# A helical minibinder against a PemK/MazF family toxin

The surface covered by this binder was a small patch of β-strand, largely hydrophobic, bordered by loops rich in histidine, arginine and lysine. It belongs to a PemK/MazF family toxin from a type II toxin-antitoxin system of Alicyclobacillaceae.

Target sequence: MSLTNLIQSSMYDTREFAFGSVWTITDELVGIPDADRDGSRVIHPIRVVLVVSNNQTNADPLTPIISIAPLSHRVGCIAYGDVPLSPDRDGVRTKSIVRTRLIQPALKADLLKHVATISEDACEEVLLMIEEFFGLELPEE

Starting binder, 68 residues: SDEDIYNAIAQKAEEFLEPGDEVMFEYIASEALTQFIQDNPEYDNDEFEREGYEYILQYLKEYKEANQ

Here is the predicted structure of the unmutated complex.
């Protein structure tokens, strides 16, 4: 698919890709680099991801690409930068963690279904972890 | 048996179905199976997940057809 075709698809996509929205995507399209490399990744039909690009990018009809972070249900394996989500607070069906260290590109067209929007508190935690990861946290005065 | 387990998981997932949910049956099947595995980690293996997903997904599709 050419870049021109991807831009045209994005221009006609009327769905909202808000920061903090949770979507399904075909599992194969999500990279989990260490598990992929050693063959330990369990193949799932779909994966759940969080949109983590800013809303100006998300809403831009000329931009077919957004940033996502995968969710993992392995909540006992939390690592630095992971953000826990709960069904009661965040609307997910299963306790999950957001793997912010696995932020990666995705096509808007590859997102299948919107299944949740996480809480403002969870959004703040995610944003903090991403800012720290990119070195964007400014020193306080 | 595993089939009895899959059927129990599918019946629980069916309990929360709403009109129009057929567009999300893949997600619903996957999440129901994942919840069971979180509660029963002895079933955390590739064969159980793959077979269970297919069984639950098919159950939801047949339920919808039977109730239309």
């Amino acid at each position: 698919m050419s870049l021109t075709n991807l831009i045209q698809s994005s221009m006609y996509d009327t769905r909202e890709f808000a920061f903090g929205s949770v979507w399904t995507i075909t599992d194969e399209l999500v990279g989990i680099p260490d598990a992929d490399r050693d063959g330990s990744r369990v193949i799932h039909p779909i994966r759940v991801v969080l949109v983590v690009s800013n809303n100006q990018t998300n809403a831009d009809p000329l931009t077919p690409i957004i940033s996502i972070a995968p969710l993992s249900h392995r909540v006992g394996c939390i690592a630095y930068g992971d953000v826990p989500l709960s069904p009661d607070r965040d609307g997910v069906r299963t306790k999950s963690i957001v793997r912010t260290r696995l932020i990666q590109p995705a096509l808007k067209a590859d997102l299948l279904k919107h299944v949740a929007t996480i809480s403002e508190d969870a959004c703040e935690e995610v944003l903090l972890m991403i800012e720290e990861f990119f070195g964007l946290e400014l020193p306080e005065e | 048996s595993d089939e009895d387990i899959y059927n129990a998981i599918a019946q629980k997932a069916e309990e929360f179905l709403e009109p129009g949910d057929e567009v999300m049956f893949e997600y619903i099947a996957s999440e129901a199976l994942t919840q069971f595995i979180q509660d029963n980690p002895e079933y955390d293996n590739d064969e159980f997940e793959r077979e269970g997903y297919e069984y639950i997904l098919q159950y939801l599709k047949e339920y919808k057809e039977a109730n239309q």

The binder met this surface through its second and third helices and the loop between them. In each round, a script made substitutions in the baseline, meaning the best design so far. All structures and changes in binding were computed, and none was measured at the bench.

## 1. Tyr27Pro + Glu49Arg

Binder Tyr27, on helix 2, lay against target Thr24, Val48, Arg93 and Val115, while Glu49, on helix 3, rested on target Val42 and His44. With Tyr27Pro + Glu49Arg, predicted binding suffered, and the starting design remained the baseline. The variant could not be placed reliably. Proline probably strained the helix as well as removing the ring, though the arginine may have contributed.

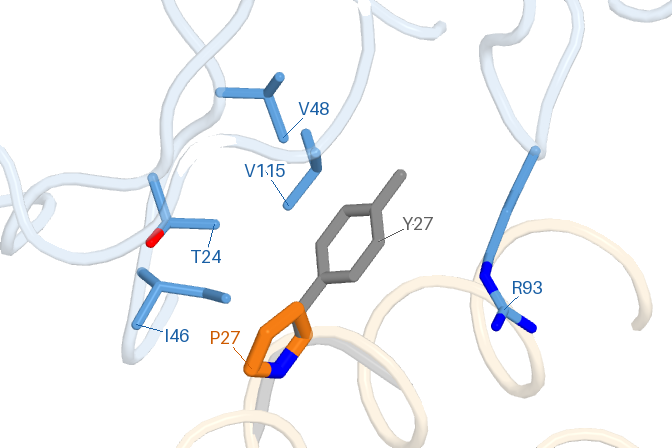
Tyr27Pro laid onto the earlier pose, with the old side chain gray, the new one orange, and target Thr24, Ile46, Val48, Arg93 and Val115 blue. Throughout, dashed lines are the polar contacts of just the one model drawn; the text goes by what most predictions agree on, which may be fewer bonds.

## 2. Gln35Glu + Tyr53Asn

Gln35, on helix 2, hydrogen-bonded to the target's Arg93 backbone and touched its Thr94; Tyr53, on helix 3, covered target Pro45. This pair seemed to hurt modelled binding and was dropped. No dependable pose emerged. Glutamate cannot donate a hydrogen bond as glutamine does, and asparagine offers proline no ring to stack on, so either could have been responsible.

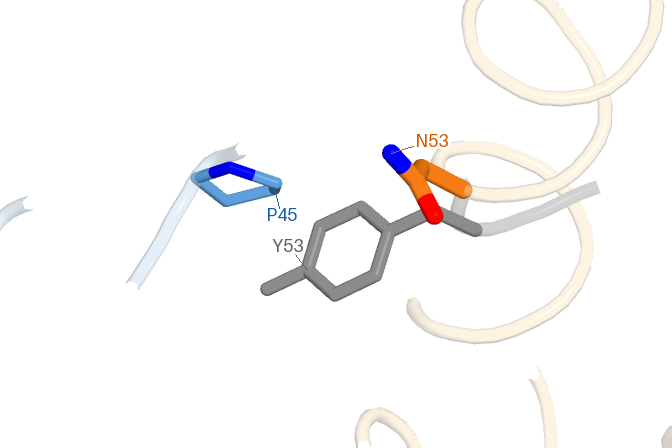
Tyr53Asn superimposed on the earlier pose, beside target Pro45.

## 3. Tyr27Trp + Gln35Asp

Binder Tyr27 and Gln35 both contacted target Arg93, the tyrosine also covering the strand patch. The variant was predicted to be a looser binder than the baseline, and its position was uncertain. The indole may have been too bulky, or the aspartate too short and unable to donate a hydrogen bond.

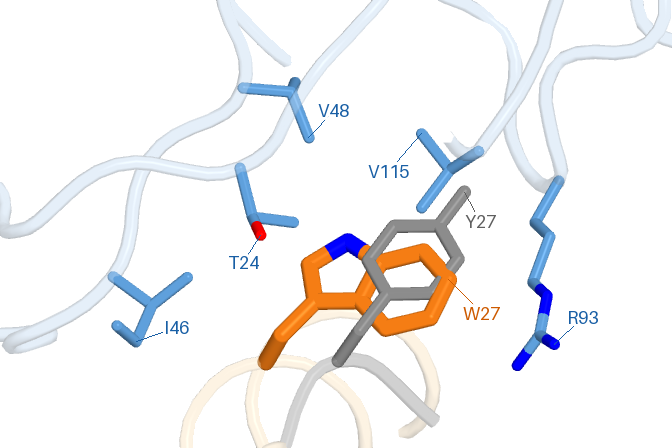
Tyr27Trp among target Thr24, Val48, Arg93 and Val115.

## 4. Asp44Ser + Asp46Glu

Asp44, in the binder's loop, formed a salt bridge with target Arg74, and Asp46, on helix 3, grazed target Val42. Following these substitutions, the design was computed to bind more weakly, with no settled pose. Losing the charge opposite the arginine was a plausible cause, but was not tested alone.

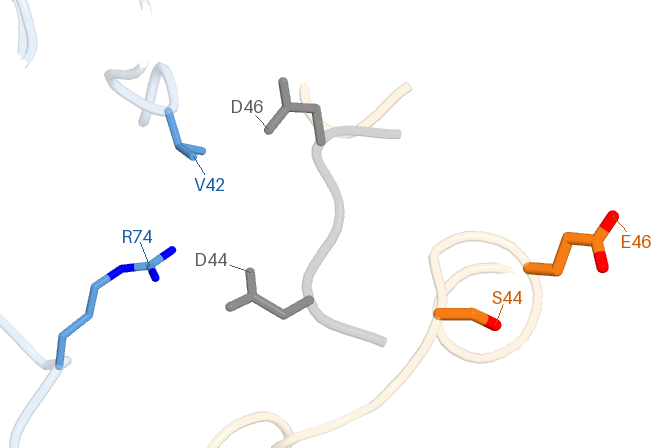
Asp44Ser + Asp46Glu laid onto the earlier pose, with target Val42 and Arg74.

## 5. Glu26Asp + Tyr27Phe

On helix 2, Glu26 only brushed target Ile46, next to binder Tyr27 on the strand patch. These substitutions were expected to weaken the complex, so the starting design stayed. The new contacts could not be assigned. The tyrosine hydroxyl may have mattered, or aspartate, a poorer helix former, may have unsettled this turn.

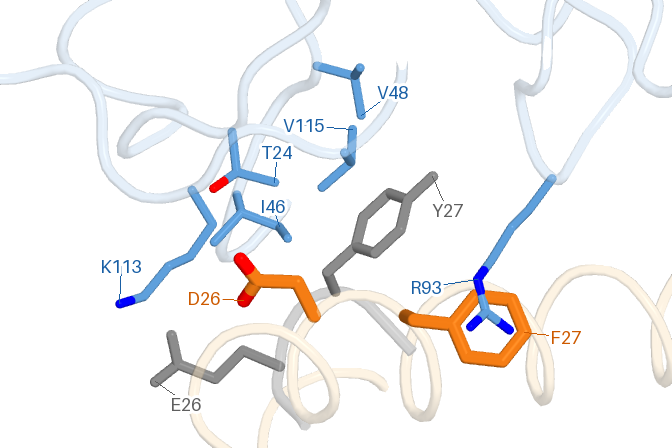
Glu26Asp + Tyr27Phe on the earlier pose, near target Thr24, Ile46, Val48, Arg93, Lys113 and Val115.

## 6. Thr34Asn + Glu49Ile

Thr34, on helix 2, leaned on target His73, and binder Glu49 lay across target Val42 and His44. With this pair, predicted binding improved greatly, and the variant became the baseline.

Asn34 kept the contact with target His73, and Ile49 sat against target His44. Elsewhere, binder Met24 reached target Val115, and binder Tyr27 and Asp46 gained hydrogen bonds to the backbones of target Arg93 and Ile43, respectively. Both helices seemed to have seated better, perhaps because a carboxylate no longer had to shed water against the target loop, but neither substitution could be credited alone.

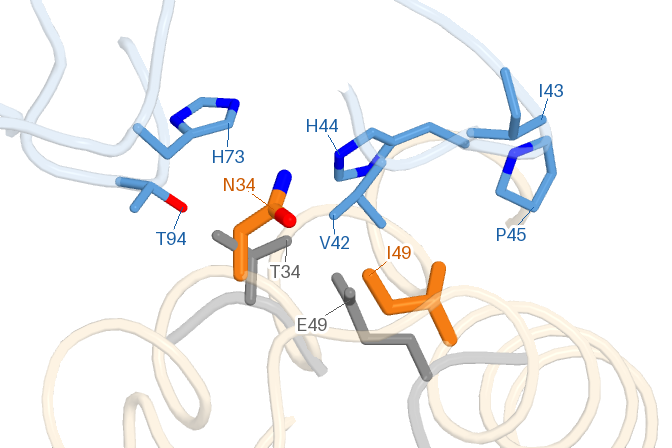
Thr34Asn + Glu49Ile with target Val42, Ile43, His44, Pro45, His73 and Thr94.

## 7. Tyr27Asn + Ile49Met

Binder Tyr27 now combined its packing with a bond to the target's Arg93 backbone, and Ile49 touched target His44. The substitutions appeared to hurt computed binding badly, leaving no trustworthy pose. Asparagine was probably too small to fill the ring's place, and the flexible methionine may have added to the cost.

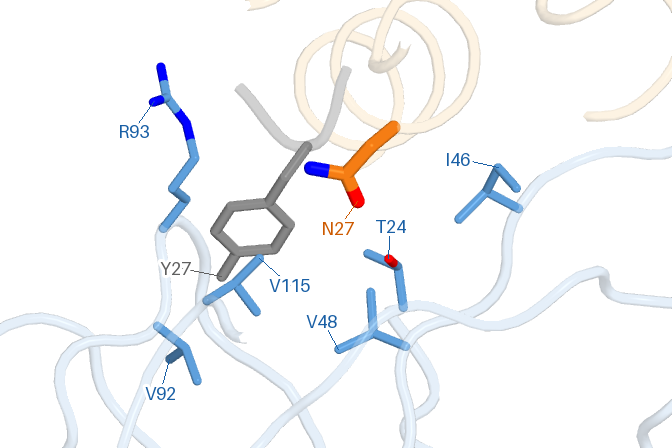
Tyr27Asn facing target Thr24, Val48, Arg93 and Val115.

## 8. Glu31Ala + Gln38Asn

On helix 2, Glu31 lay along target Arg93 and hydrogen-bonded to target Thr94, while Gln38 bridged the backbones of target His73 and Lys95. The resulting design was modelled as a far looser binder than the baseline.

Ala31 touched target Arg93 and Thr94 without hydrogen bonds, and Asn38 bonded only to the target's His73 backbone. Binder Ser30 also left target Ile46, and binder Gln35 lost target Arg93 and Thr94. Shortening these side chains apparently loosened a wider network.

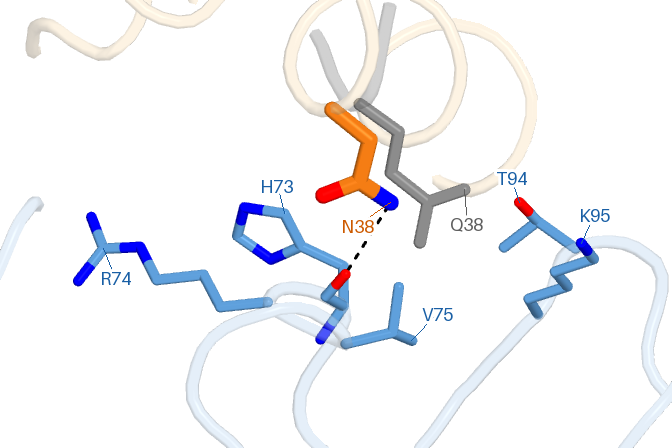
Gln38Asn beside target His73, Arg74, Val75, Thr94 and Lys95.

## 9. Glu26Leu + Glu31Lys

Binder Glu26 had only a glancing contact with target Ile46, whereas Glu31 engaged target Arg93 and Thr94. After the change, the design was predicted to bind much more weakly, and its placement was unresolved. Repulsion between the new lysine and the target arginine was a reasonable suspect, without clearing the leucine.

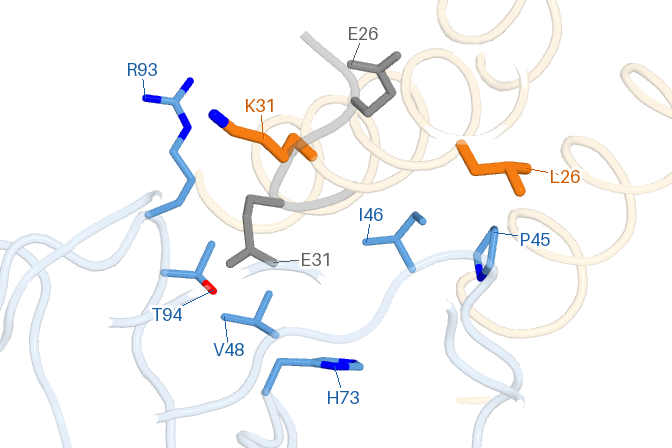
Glu26Leu + Glu31Lys near target Ile46, His73, Arg93 and Thr94.

## 10. Glu31Gln + Ile49Leu

This round neutralized binder Glu31, beside target Arg93 and Thr94, and moved the branch point of Ile49, on target His44. The pair was expected to weaken the complex considerably.

Gln31 still touched target Arg93 and bonded to target Thr94, but the backbone hydrogen bond was gone, and Leu49 made no lasting contact. Binder Ile37 gained target His73, while binder Gln35 lost target Arg93 and Thr94. Charge at one site and shape at the other could both have mattered.

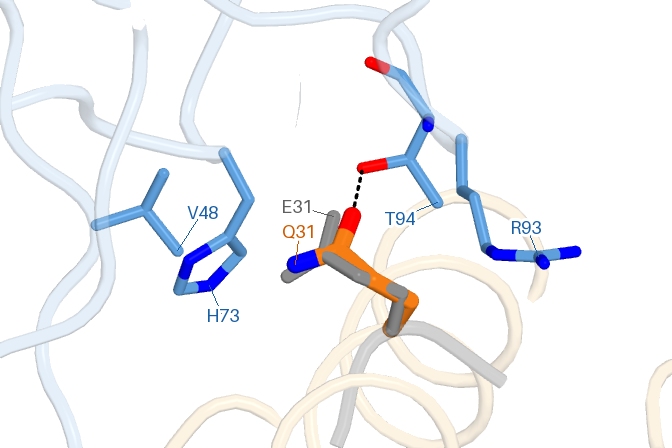
Glu31Gln with target Val48, His73, Arg93 and Thr94.

## 11. Tyr27Phe + Gln38Glu

Both original residues hydrogen-bonded to target backbone, Tyr27 at Arg93 and Gln38 at His73 and Lys95. Here predicted binding suffered heavily, and no pose was convincing. Each substitution roughly preserved shape while removing a hydrogen-bond donor, which suggested that shape alone was insufficient at one position or both.

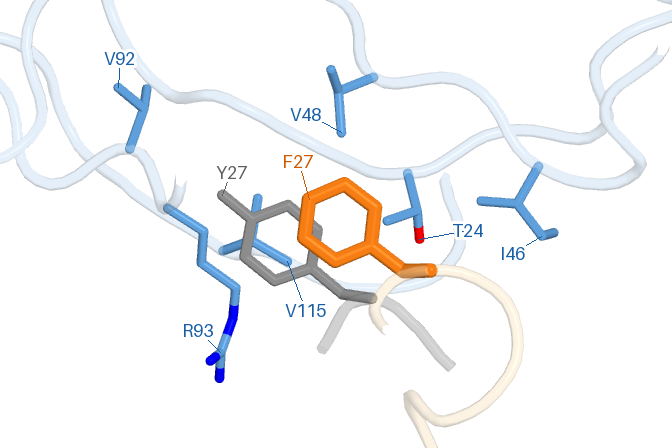
Tyr27Phe against target Thr24, Val48, Val92, Arg93 and Val115.

## 12. Met24Trp + Asn34Leu

Met24, early in helix 2, touched target Val115, and binder Asn34 touched target His73. These substitutions seemed very damaging to modelled binding. Without a reliable pose, the contacts offered no explanation; tryptophan might have crowded its site, or leucine might have suited the polar histidine poorly.

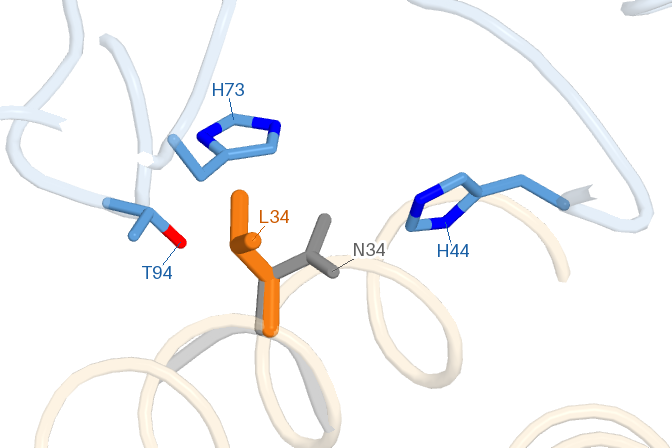
Asn34Leu laid onto the earlier pose, with target His44, His73 and Thr94.

## 13. Tyr27His + Glu31Ala

Binder Tyr27 and Glu31, a helical turn apart, both pressed against target Arg93. This variant was computed to bind far more loosely than the baseline and could not be positioned with confidence. Histidine probably lacked the tyrosine's reach and hydrophobic surface, and alanine had no polar group to offer target Thr94.

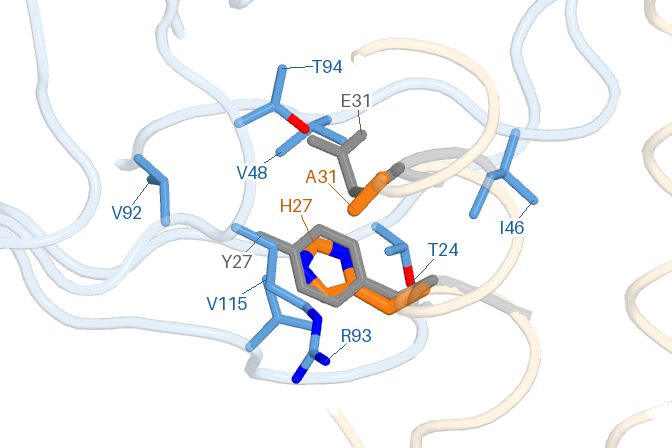
Tyr27His + Glu31Ala on the earlier pose, near target Thr24, Val48, Arg93, Thr94 and Val115.

## 14. Tyr27Ile + Asp46Glu

Binder Tyr27 covered the strand patch, while Asp46 nestled against target Val42 and Ile43 and bonded to the latter's backbone. Following the substitutions, predicted binding was much weaker, with no clear pose. Isoleucine lacks both ring and hydroxyl, and the longer glutamate may have overshot the backbone. Either could have explained the loss.

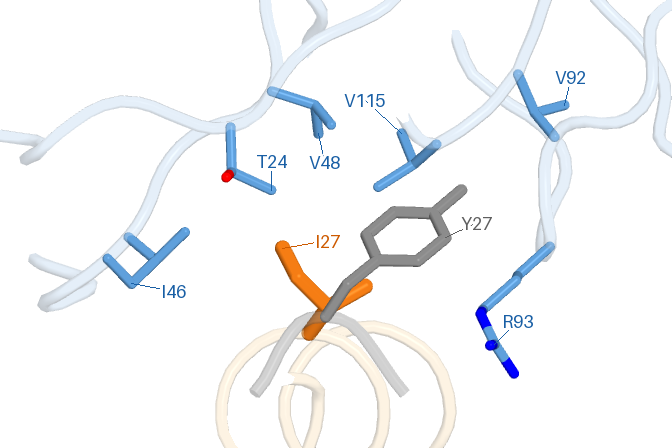
Tyr27Ile among target Thr24, Ile46, Val48, Arg93 and Val115.

## 15. Ile49Val + Tyr53Leu

On helix 3, Ile49 met target His44 and Tyr53 met target Pro45. Trimming both was expected to weaken the complex greatly. Yet Val49 touched target Val42 and His44, Leu53 still touched target Pro45, and binder Glu26 settled onto target Ile46. The contacts did not explain the result, although smaller side chains may have buried less surface.

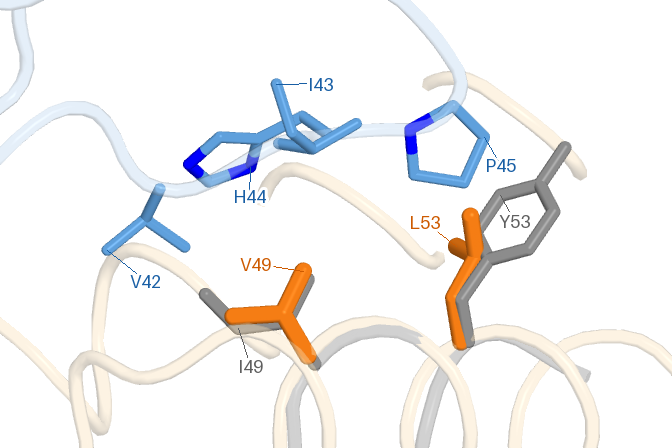
Ile49Val + Tyr53Leu along target Val42, Ile43, His44 and Pro45.

## 16. Asn45Arg + Ile49Leu

Asn45, in the binder's loop, skimmed target Val42, and Ile49 rested on target His44. With this pair, computed binding fell sharply, and the pose was indeterminate. Leu49 had also featured in the loss in round 10, hinting at a poor fit, but an arginine near this basic surface could also have been unfavorable.

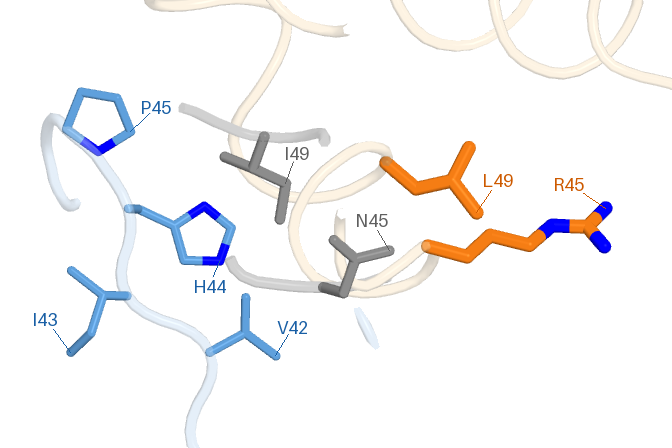
Asn45Arg + Ile49Leu superimposed on the earlier pose, by target Val42, Ile43, His44 and Pro45.

## 17. Met24Leu + Gln38Asp

Binder Met24 contacted target Val115, and Gln38 spanned the backbones of target His73 and Lys95. The change seemed to hurt predicted binding severely, so the round 6 design remained the baseline. No reliable pose was found. Aspartate presumably had neither the length nor the donor group to bridge the target loops.

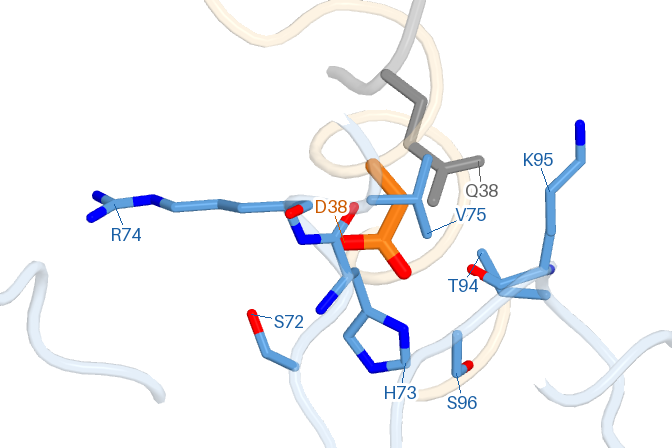
Gln38Asp laid onto the earlier pose, near target His73, Arg74, Thr94 and Lys95.

## 18. Met24Leu + Ile49Phe

Binder Met24 and Ile49 lay against target Val115 and His44, respectively. The resulting design was predicted to be a tighter binder than the baseline, and replaced it.

Leu24 lay against target Lys113, and Phe49 covered both His44 and Pro45 of the target. An aromatic face suits histidine and proline rings, which could account for the gain, although the substitutions were not separated. Leu24 was evidently acceptable here, making Gln38Asp the likelier culprit in round 17.

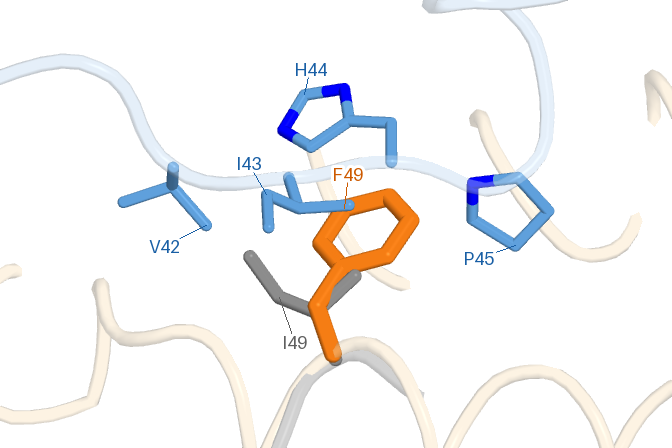
Ile49Phe beside target Val42, Ile43, His44 and Pro45.

## 19. Tyr6Phe + Leu57Met

Neither Tyr6, on binder helix 1, nor Leu57, on helix 3, had a persistent contact with the target. After these substitutions, the design was modelled as binding more weakly and was set aside.

The new residues also stayed out of contact, but the interface shifted. Binder Asp21 moved its salt bridge from target Arg93 to Lys113, and binder Glu26 replaced Ser30 against target Ile46. Binder Glu31 gained a bond to the target's Thr94 backbone, while Tyr27 lost its bond to the target's Arg93 backbone. Altered packing within the binder may have nudged helix 2.

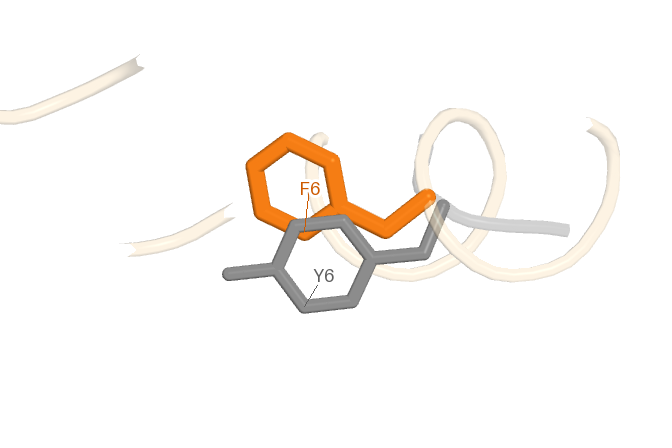
Tyr6Phe, with no target residue close enough to be drawn.

## The final design and what the target wants

The best design came from round 18. It carried Met24Leu + Thr34Asn + Glu49Phe relative to the start and was predicted to bind far better, with a confidently modelled interface.

Final sequence: SDEDIYNAIAQKAEEFLEPGDEVLFEYIASEALNQFIQDNPEYDNDEFFREGYEYILQYLKEYKEANQ

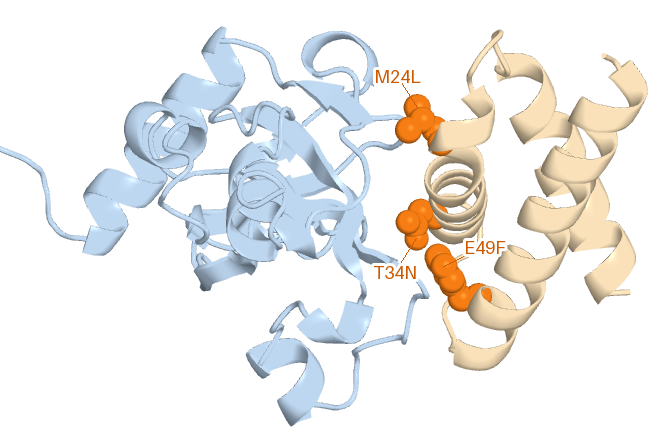
The final complex, with the target pale blue, the binder pale orange, and side chains that differ from the start as orange spheres.

On binder helix 2, the predictions favored tyrosine at position 27, covering target Thr24, Val48 and Val115 and bonding to the target's Arg93 backbone. Every variant that replaced it fared worse, though each carried another substitution too. Further along, they favored long polar side chains: Glu31 and Gln35 at target Arg93 and Thr94, and Gln38 between the backbones of target His73 and Lys95. Binder Asn34 added a hydrogen bond to target His73 in the final model, and Leu24 rested on target Lys113.

On helix 3, the preferred arrangement was aromatic, with Phe49 and Tyr53 over the target's His44 and Pro45 segment. Isoleucine also served at position 49, but designs with leucine, valine or methionine there lost ground, so hydrophobicity was no guarantee. Binder aspartates completed the interface, with Asp21 pairing with target Arg93, Asp44 with target Arg74, and Asp46 with the target's Ile43 backbone.

Within the limits of paired substitutions, the predictions argued against shortening the polar side chains of helix 2, turning its glutamines into acids, or adding positive charge opposite these basic loops. They favored rings on the target's nonpolar patches, amides able to reach its exposed backbone, and carboxylates beside its arginines.